The starting design is a 117-residue nanobody (VHH) that sits against a helix and a neighbouring strand of glutaredoxin from Halorhodospira. All structures and outcomes here are computed predictions, and none comes from an assay.

Target sequence: MSDERPAASPSEDPGEQRRLQRRIDRAVEGLVLYERPWCPFCMRVNLTLRSLGIDLERRDIGQDPQAARELEEQGGKRMVPCLYIPDGGAGQWLYESGDIAAYLSALVEELGPDTREG

Starting design: QLQLVESGGGLVQAGGSMRLSCAASGFILYYAVGWHRQAPGKQRELVAKIGLVRTYYDDSVKGRFTISRDNTKNTVYLQMNSLKVEDTAVYYCAAGFRSYGRTLEYWGQGTQVTVSS

Predicted complex (target, then binder):
């Protein structure tokens, strides 16, 4: 049975906002977005990044042939957008803009005000 | 709709170990996944939860239970060590996703764990 609960709003405290941003910056270290210009799905992911306050490494597969090869060989397909997520091993290669947006949203939500049971 | 199936339960002697598995029918990378338990006549309680960056354990199981996930298999595990009779319960897997002020949550059917003295 599904249970529905609104996400907690961010704190209005300016100090807490700075601490949240530092946690976000640290949590996204190592993430890499493979993209190209003029891709509508890539643009939607970029809008999500901006709305969440996320700045992460990008690789443009249209201008970087090595990035295109890495994406195909290690990710399994030459498609963008794709988010590389390090995990201590080979990492996760997350395709589909909707799943990428969901992952980024869940990450920021987990880093916000403590919504874990207490 | 995400479906969750628990496995690995059974009978074990006190002091023993057991590993529960929660297999998901779909992609769970961005879900928070938890194990809950319900002993007869008791309310269901959260035992452990694994998110993207944080892990939670109830005080009664800290140091004895370990939650982990394998996202390539869409599976979450609960390793239970130093089991006590008080750990006897039906164990349920639950997966939740929060985005834009909304939470969706899915539950498995449960697996029985019985710890004999």
């Amino acid at each position: 049975m599904s249970d529905e609960r609104p996400a907690a709003s961010p704190s209005e405290d300016p100090g807490e906002q700075r601490r949240l941003q530092r946690r976000i910056d640290r949590a996204v270290e190592g993430l890499v977005l493979y993209e190209r210009p003029w891709c509508p799905f890539c643009m939607r992911v970029n809008l999500t990044l901006r709305s969440l306050g996320i700045d992460l490494e990008r690789r443009d597969i249209g201008q970087d042939p090595q990035a295109a090869r890495e994406l195909e060989e290690q990710g399994g397909k030459r498609m963008v957008p794709c988010l590389y997520i390090p995990d201590g091993g080979a990492g996760q290669w997350l395709y589909e803009s909707g799943d990428i947006a969901a992952y980024l949203s869940a990450l920021v939500e987990e880093l916000g005000p403590d919504t874990r049971e207490g | 709709q995400l479906q969750l199936v628990e496995s690995g339960g059974g009978l074990v002697q006190a002091g023993g170990s057991m590993r529960l598995s929660c297999a998901a029918s779909g992609f769970i990378l961005y879900y928070a996944v938890g194990w809950h338990r319900q002993a007869p006549g008791k309310q269901r309680e959260l035992v452990a939860k694994i998110g993207l960056v944080r892990t939670y354990y109830d005080d009664s199981v800290k140091g004895r239970f370990t939650i982990s996930r394998d996202n390539t298999k869409n599976t979450v595990y609960l390793q239970m060590n130093s089991l006590k009779v008080e750990d006897t319960a039906v164990y349920y897997c639950a997966a939740g996703f929060r985005s834009y002020g909304r939470t969706l949550e899915y539950w498995g059917q449960g697996t029985q764990v019985t710890v004999s003295s």

Residues are numbered sequentially along each chain, not by an antibody scheme. In the binder's CDR1, Phe27 and Leu29 rest on target strand residue Leu94, while Tyr30 meets the helix around Asp99 and Tyr103. CDR2 lies farther along that helix, where the backbone of binder Leu52, Val53 and Arg54 hydrogen-bonds to target Glu110. From CDR3, Phe97 touches target Ala102 and Arg98 touches target Glu109. Each step makes one substitution in the running best, and only improvements are carried forward.

Step 1 makes Y100L in CDR3, where Tyr100 has no lasting contact with the target. The substitution is predicted to stabilize the complex and enters the running best. Leu100 only grazes target Ser105, while binder Val53 gains a contact with target Leu107. With so little direct contact, the benefit may come from removing a bulky ring from the loop.

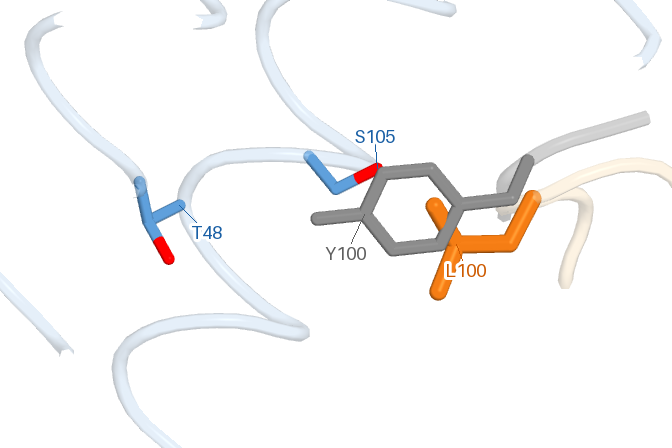
Y100L beside target Thr48 and Ser105, with the old side chain gray, the new one orange and target residues blue. Dashes in these pictures mark polar contacts in a single prediction; the text goes by what most predictions agree on, which may be fewer bonds.

Step 2, R98H, replaces the CDR3 arginine that lies against target Glu109. The change seems to hurt predicted binding. His98 hardly reaches Glu109, and contacts rearrange elsewhere, with binder Tyr30 losing target Ala102 and binder Val53 losing target Leu107. A shorter, mostly neutral side chain probably suits the acidic glutamate less well than a long, positive one.

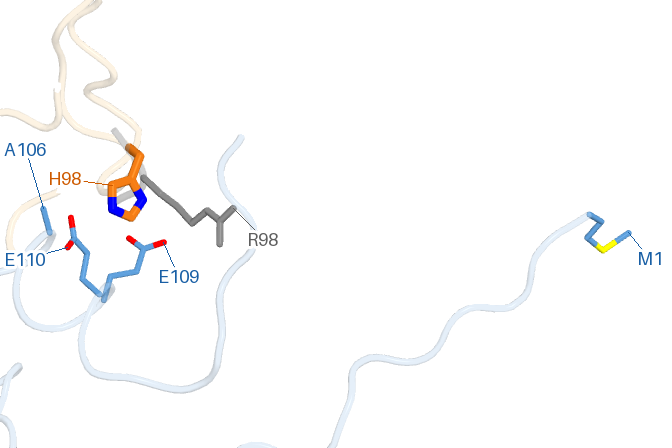
R98H with target Ala106, Glu109 and Glu110.

Step 3, Y30F, removes the hydroxyl of binder Tyr30, a residue that hydrogen-bonds to target Asp99 and packs against Asp99, Ala102 and Tyr103. In the model, Y30F appears to compromise binding. Phe30 touches target Leu94, Asp99 and Tyr103 without the hydrogen bond, and binder Leu29 comes off Leu94. The hydroxyl likely both engages the acid and positions the ring.

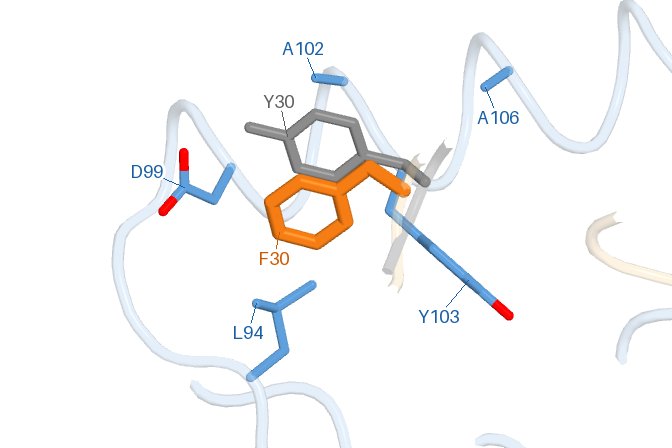
Y30F among target Leu94, Asp99, Ala102 and Tyr103.

Step 4, Y30M, puts a flexible, nonpolar chain in place of the same tyrosine. The computed outcome is a less stable complex. Met30 retains the packing against target Asp99, Ala102 and Tyr103, but the hydrogen bond disappears, as does the contact of binder Val53 with target Leu107. Covering the same residues is apparently not enough.

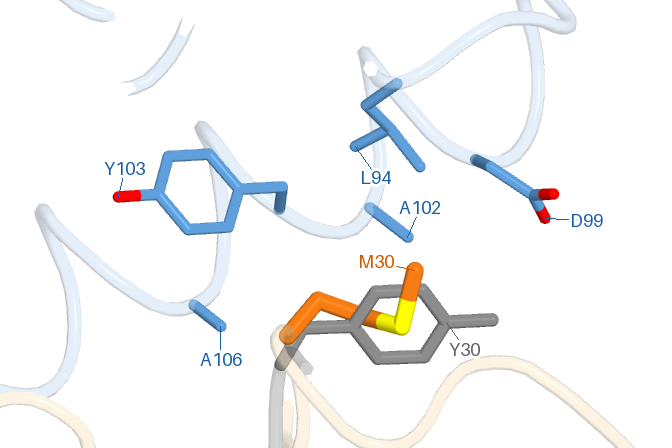
Y30M with target Asp99, Ala102 and Tyr103.

Step 5 makes G51Y in CDR2, where Gly51 just brushes target Glu110. The change seems to hurt predicted binding severely. The variant cannot be placed reliably, so its contacts are unknown. A large ring may crowd or reshape the adjoining stretch of backbone that holds Glu110.

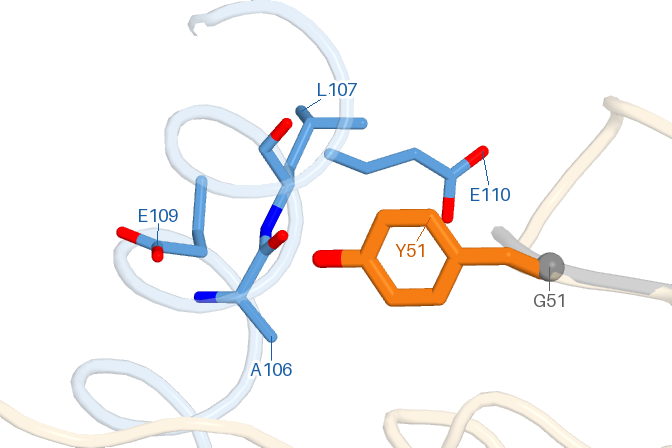
G51Y laid onto the earlier design's pose, with target Ala106, Leu107, Glu109 and Glu110.

Step 6, R98Y, returns to the binder arginine resting on target Glu109. By the calculation, it appears to compromise binding greatly, and no dependable pose emerges. Like histidine, tyrosine exchanges a flexible cation for a rigid ring, which suggests that charge, flexibility or both matter beside this glutamate.

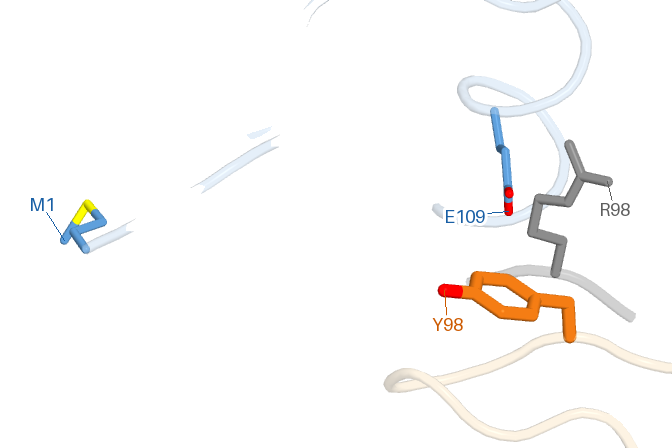
R98Y with target Met1 and Glu109.

Step 7, L29V, shortens the CDR1 leucine that bridges target Leu94 on the strand and Tyr103 on the helix. It is predicted to destabilize the complex sharply, and the binder's position becomes uncertain. Valine is still hydrophobic, but it branches close to the backbone and may be too short to span the two residues.

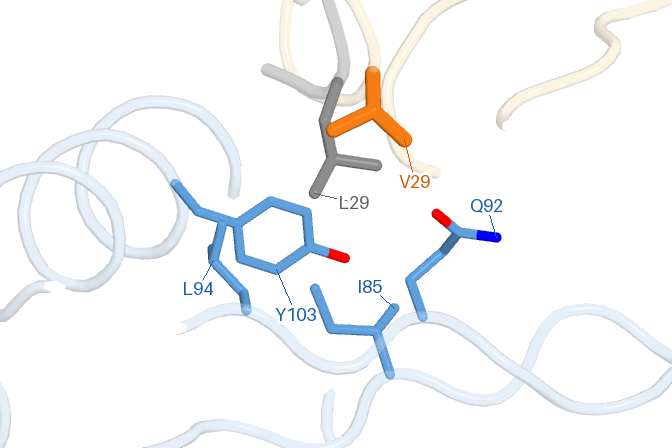
L29V laid onto the earlier design's pose, with target Ile85, Gln92, Leu94 and Tyr103.

Step 8 makes L52Y in CDR2. Leu52 nestles against target Tyr103, Ala106 and Leu107, and its backbone bonds to Glu110. The change seems to hurt the modelled complex badly, leaving no trustworthy pose. This nonpolar patch of helix plausibly has room for leucine but not for a longer ring with a polar tip.

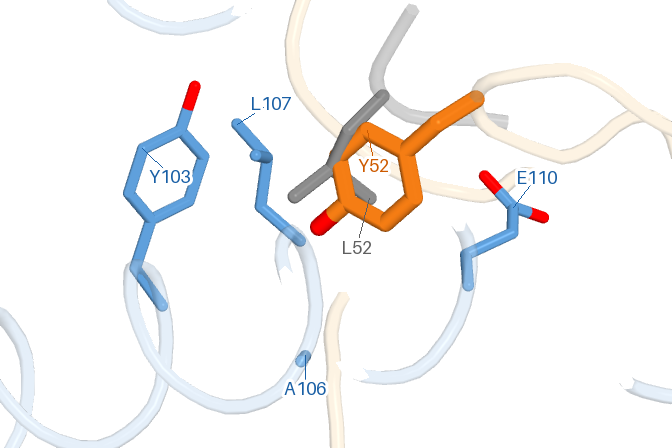
L52Y among target Tyr103, Ala106, Leu107 and Glu110.

Step 9, Y30Q, puts an amide where the binder's tyrosine bonds to target Asp99 and lies against Ala102 and Tyr103. The prediction is that it strongly compromises binding, with no clear placement of the binder. Glutamine can donate a hydrogen bond, but it probably lacks the nonpolar surface that this site calls for.

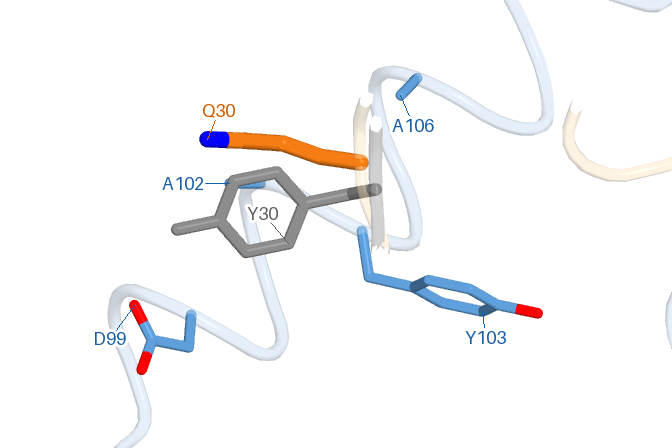
Y30Q with target Asp99, Ala102, Tyr103 and Ala106.

Step 10, Y30W, enlarges the ring that meets those same target residues. The computed outcome is a far less stable complex. Trp30 touches target Leu94, Asp99 and Tyr103 but forms no hydrogen bond, and the pose shifts. Binder Leu29 loses both Leu94 and Tyr103, and binder Val53 loses target Leu107. The larger indole seems to fit only at the expense of other contacts.

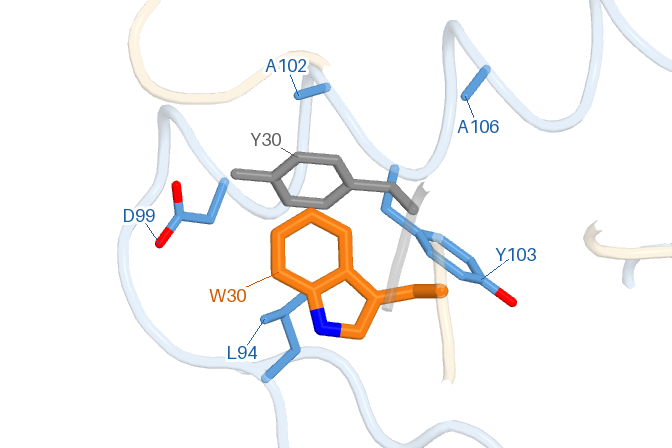
Y30W among target Leu94, Asp99, Ala102 and Tyr103.

Step 11, Y30R, places a positive charge where binder Tyr30 bonds to target Asp99. The change seems to hurt predicted affinity greatly, and the pose is too uncertain to interpret. Although arginine can pair with aspartate in principle, its charged tip is likely a poor substitute for a ring against target Ala102 and Tyr103.

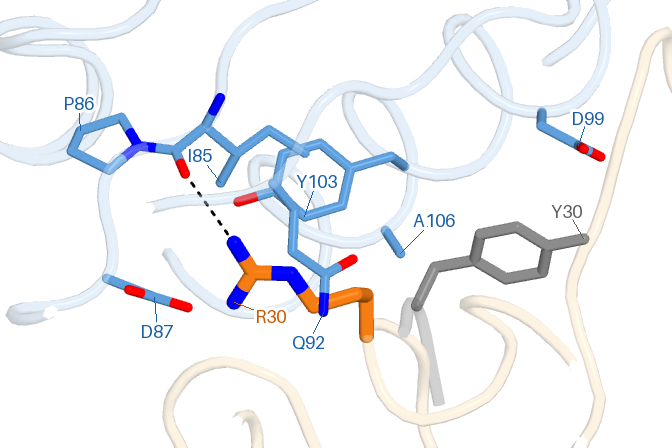
Y30R with target Ile85, Asp87, Gln92, Asp99 and Tyr103.

Step 12, L100S, replaces the binder leucine introduced in step 1, which lightly touches target Ser105. In the model it appears to be neutral, and the running best keeps Leu100. Ser100 makes no persistent target contact. That a small polar residue does about as well supports the idea that the earlier gain comes from losing tyrosine.

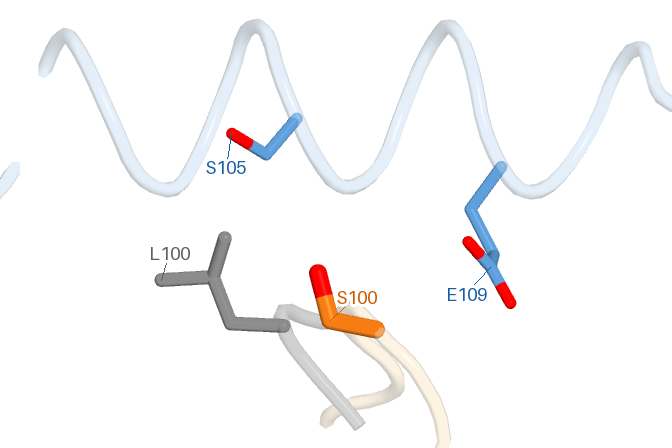
L100S with target Ser105 and Glu109.

Step 13, L29P, again alters the binder leucine spanning target Leu94 and Tyr103. It is predicted to destabilize the complex severely, and no reliable arrangement is found. Proline, like valine, lacks the reach of leucine, and its constrained backbone may also distort CDR1 directly beside Tyr30.

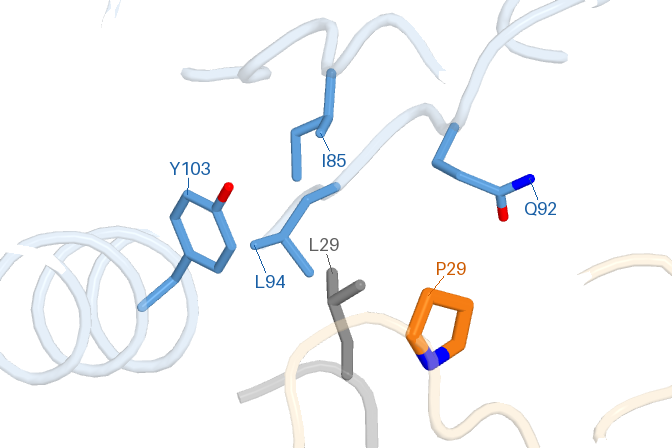
L29P among target Ile85, Gln92, Leu94 and Tyr103.

Step 14, Y30N, exchanges the binder tyrosine on target Asp99, Ala102 and Tyr103 for a short amide. The change seems to do major harm to predicted binding, and the binder's placement is unresolved. Asparagine probably shares glutamine's shortage of packing surface and has even less reach toward Asp99.

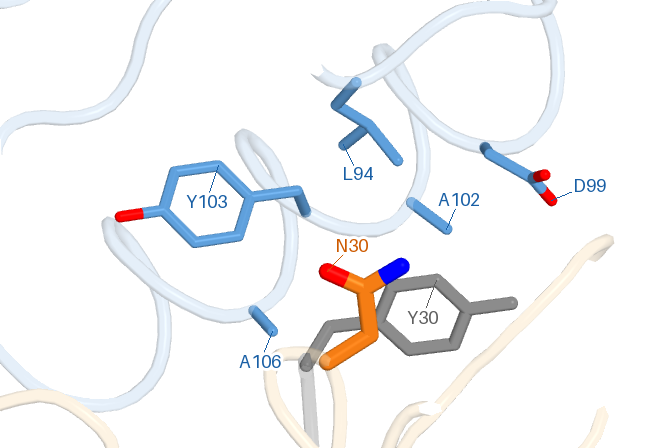
Y30N with target Leu94, Asp99, Ala102 and Tyr103.

Step 15, Y30I, replaces that tyrosine and its bond to target Asp99 with a branched hydrocarbon. By the calculation, it appears to compromise binding. The pose shifts, leaving Ile30 on target Leu94 and Tyr103, while binder Phe27 and Leu29 both lose Leu94. New contacts, including binder Leu29 with target Gln92 and binder Tyr56 with target Glu117, apparently do not compensate. As with phenylalanine and methionine, a nonpolar group of moderate size seems to limit the damage.

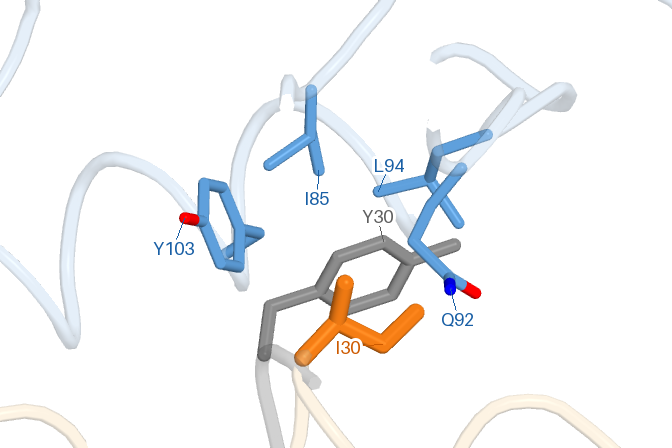
Y30I with the old binder laid onto the new pose, showing target Ile85, Gln92, Leu94 and Tyr103.

Step 16 makes G96V near the base of CDR3, where Gly96 has no sustained contact with the target. The computed outcome is a more stable complex, and G96V joins Y100L in the running best. Val96 makes no lasting contact either, so the contacts do not explain the gain. One possibility is that valine limits the loop's flexibility next to binder Phe97 and Arg98.

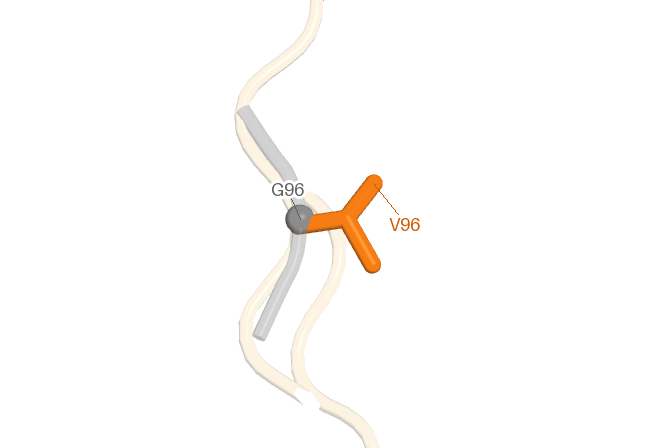
G96V, with no target residue close enough to be drawn.

Step 17, Y30K, puts a flexible amine in place of the binder tyrosine bonded to target Asp99. The change seems to hurt modelled binding badly. Lys30 only skims target Asp99, Tyr103 and Ala106, and binder Leu29 trades target Leu94 for Gln92. As with arginine, an opposite charge near Asp99 appears unable to replace the ring's packing.

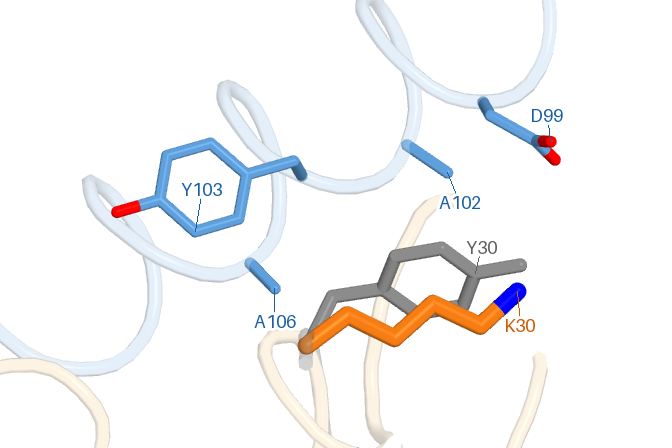
Y30K with target Asp99, Ala102, Tyr103 and Ala106.

Step 18 makes R54L in CDR2. Arg54 packs against and hydrogen-bonds with target Glu110, but it also lies near the like charges of target Arg23 and Arg116. The substitution appears to be neutral for predicted binding, so Arg54 stays. Leu54 keeps its own backbone bond to Glu110 and touches target Glu110 and Leu111, while binder Val53 trades its packing on Glu110 for target Ala27. Reduced repulsion and new packing may offset the lost hydrogen bond to the backbone of Glu110.

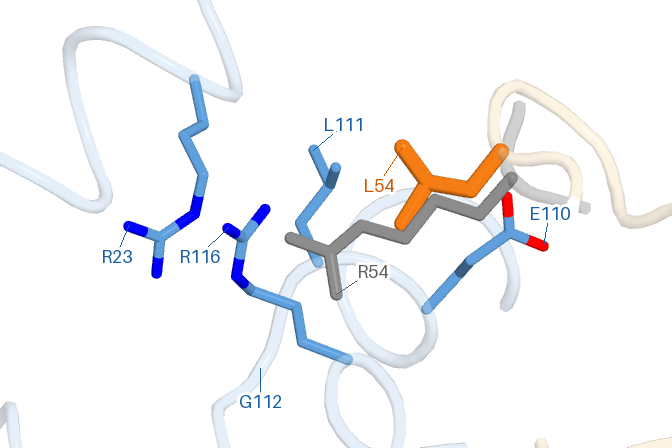
R54L among target Arg23, Glu110, Leu111 and Arg116.

Step 19, S99G, removes the side chain of a CDR3 serine that rests on target Ser105 and hydrogen-bonds to its backbone. It is predicted to stabilize the complex and is carried forward. Gly99 makes only glancing contact with target Ser105, Ala106 and Glu109. However, binder Leu100 now meets target Ala101 and bonds through its backbone to Ser105, and binder Phe27 gains target Asp99. Glycine probably lets the loop settle against the helix in a way that outweighs the lost serine bond.

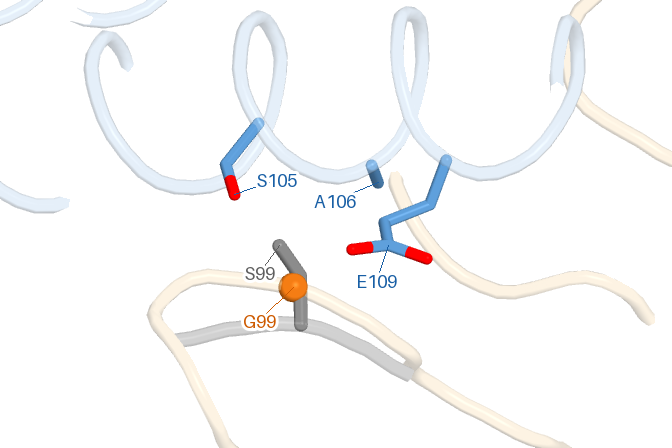
S99G with target Ser105, Ala106 and Glu109.

The best design overall carries G96V, S99G and Y100L, all in CDR3. It is predicted to be far better than the starting design, and its interface is modelled with confidence.

Final design: QLQLVESGGGLVQAGGSMRLSCAASGFILYYAVGWHRQAPGKQRELVAKIGLVRTYYDDSVKGRFTISRDNTKNTVYLQMNSLKVEDTAVYYCAAVFRGLGRTLEYWGQGTQVTVSS

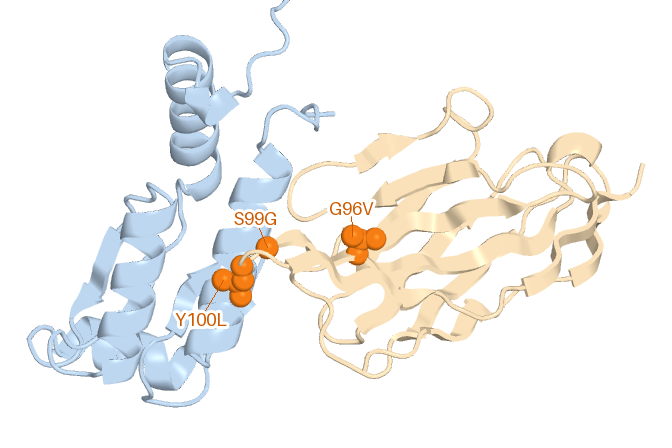
The whole final complex, with the target pale blue, the binder pale orange and the side chains that differ from the start as orange spheres.

The predictions favor a binder that covers the target helix from Asp99 to Glu110 and reaches across to Leu94. In CDR1, they favor Leu29 to span strand and helix, and Tyr30 to combine ring packing with a hydrogen bond to target Asp99. In CDR2, they favor Gly51 and Leu52, with the leucine on target Tyr103, Ala106 and Leu107 and the loop backbone bonded to Glu110, while binder position 54 accepts arginine or leucine. In CDR3, they favor valine at 96, a long, positive Arg98 beside target Glu109, glycine at 99 and leucine at 100, although serine does as well at 100 when tested with Gly96 and Ser99. Binder Phe27, Val53 and Phe97 add nonpolar packing but are not varied.

The predictions disfavor every tested replacement of binder Tyr30, especially amides, positive charges and tryptophan. They also argue against shorter side chains at binder position 29, histidine at 98, and tyrosine at 51, 52, 98 or 100.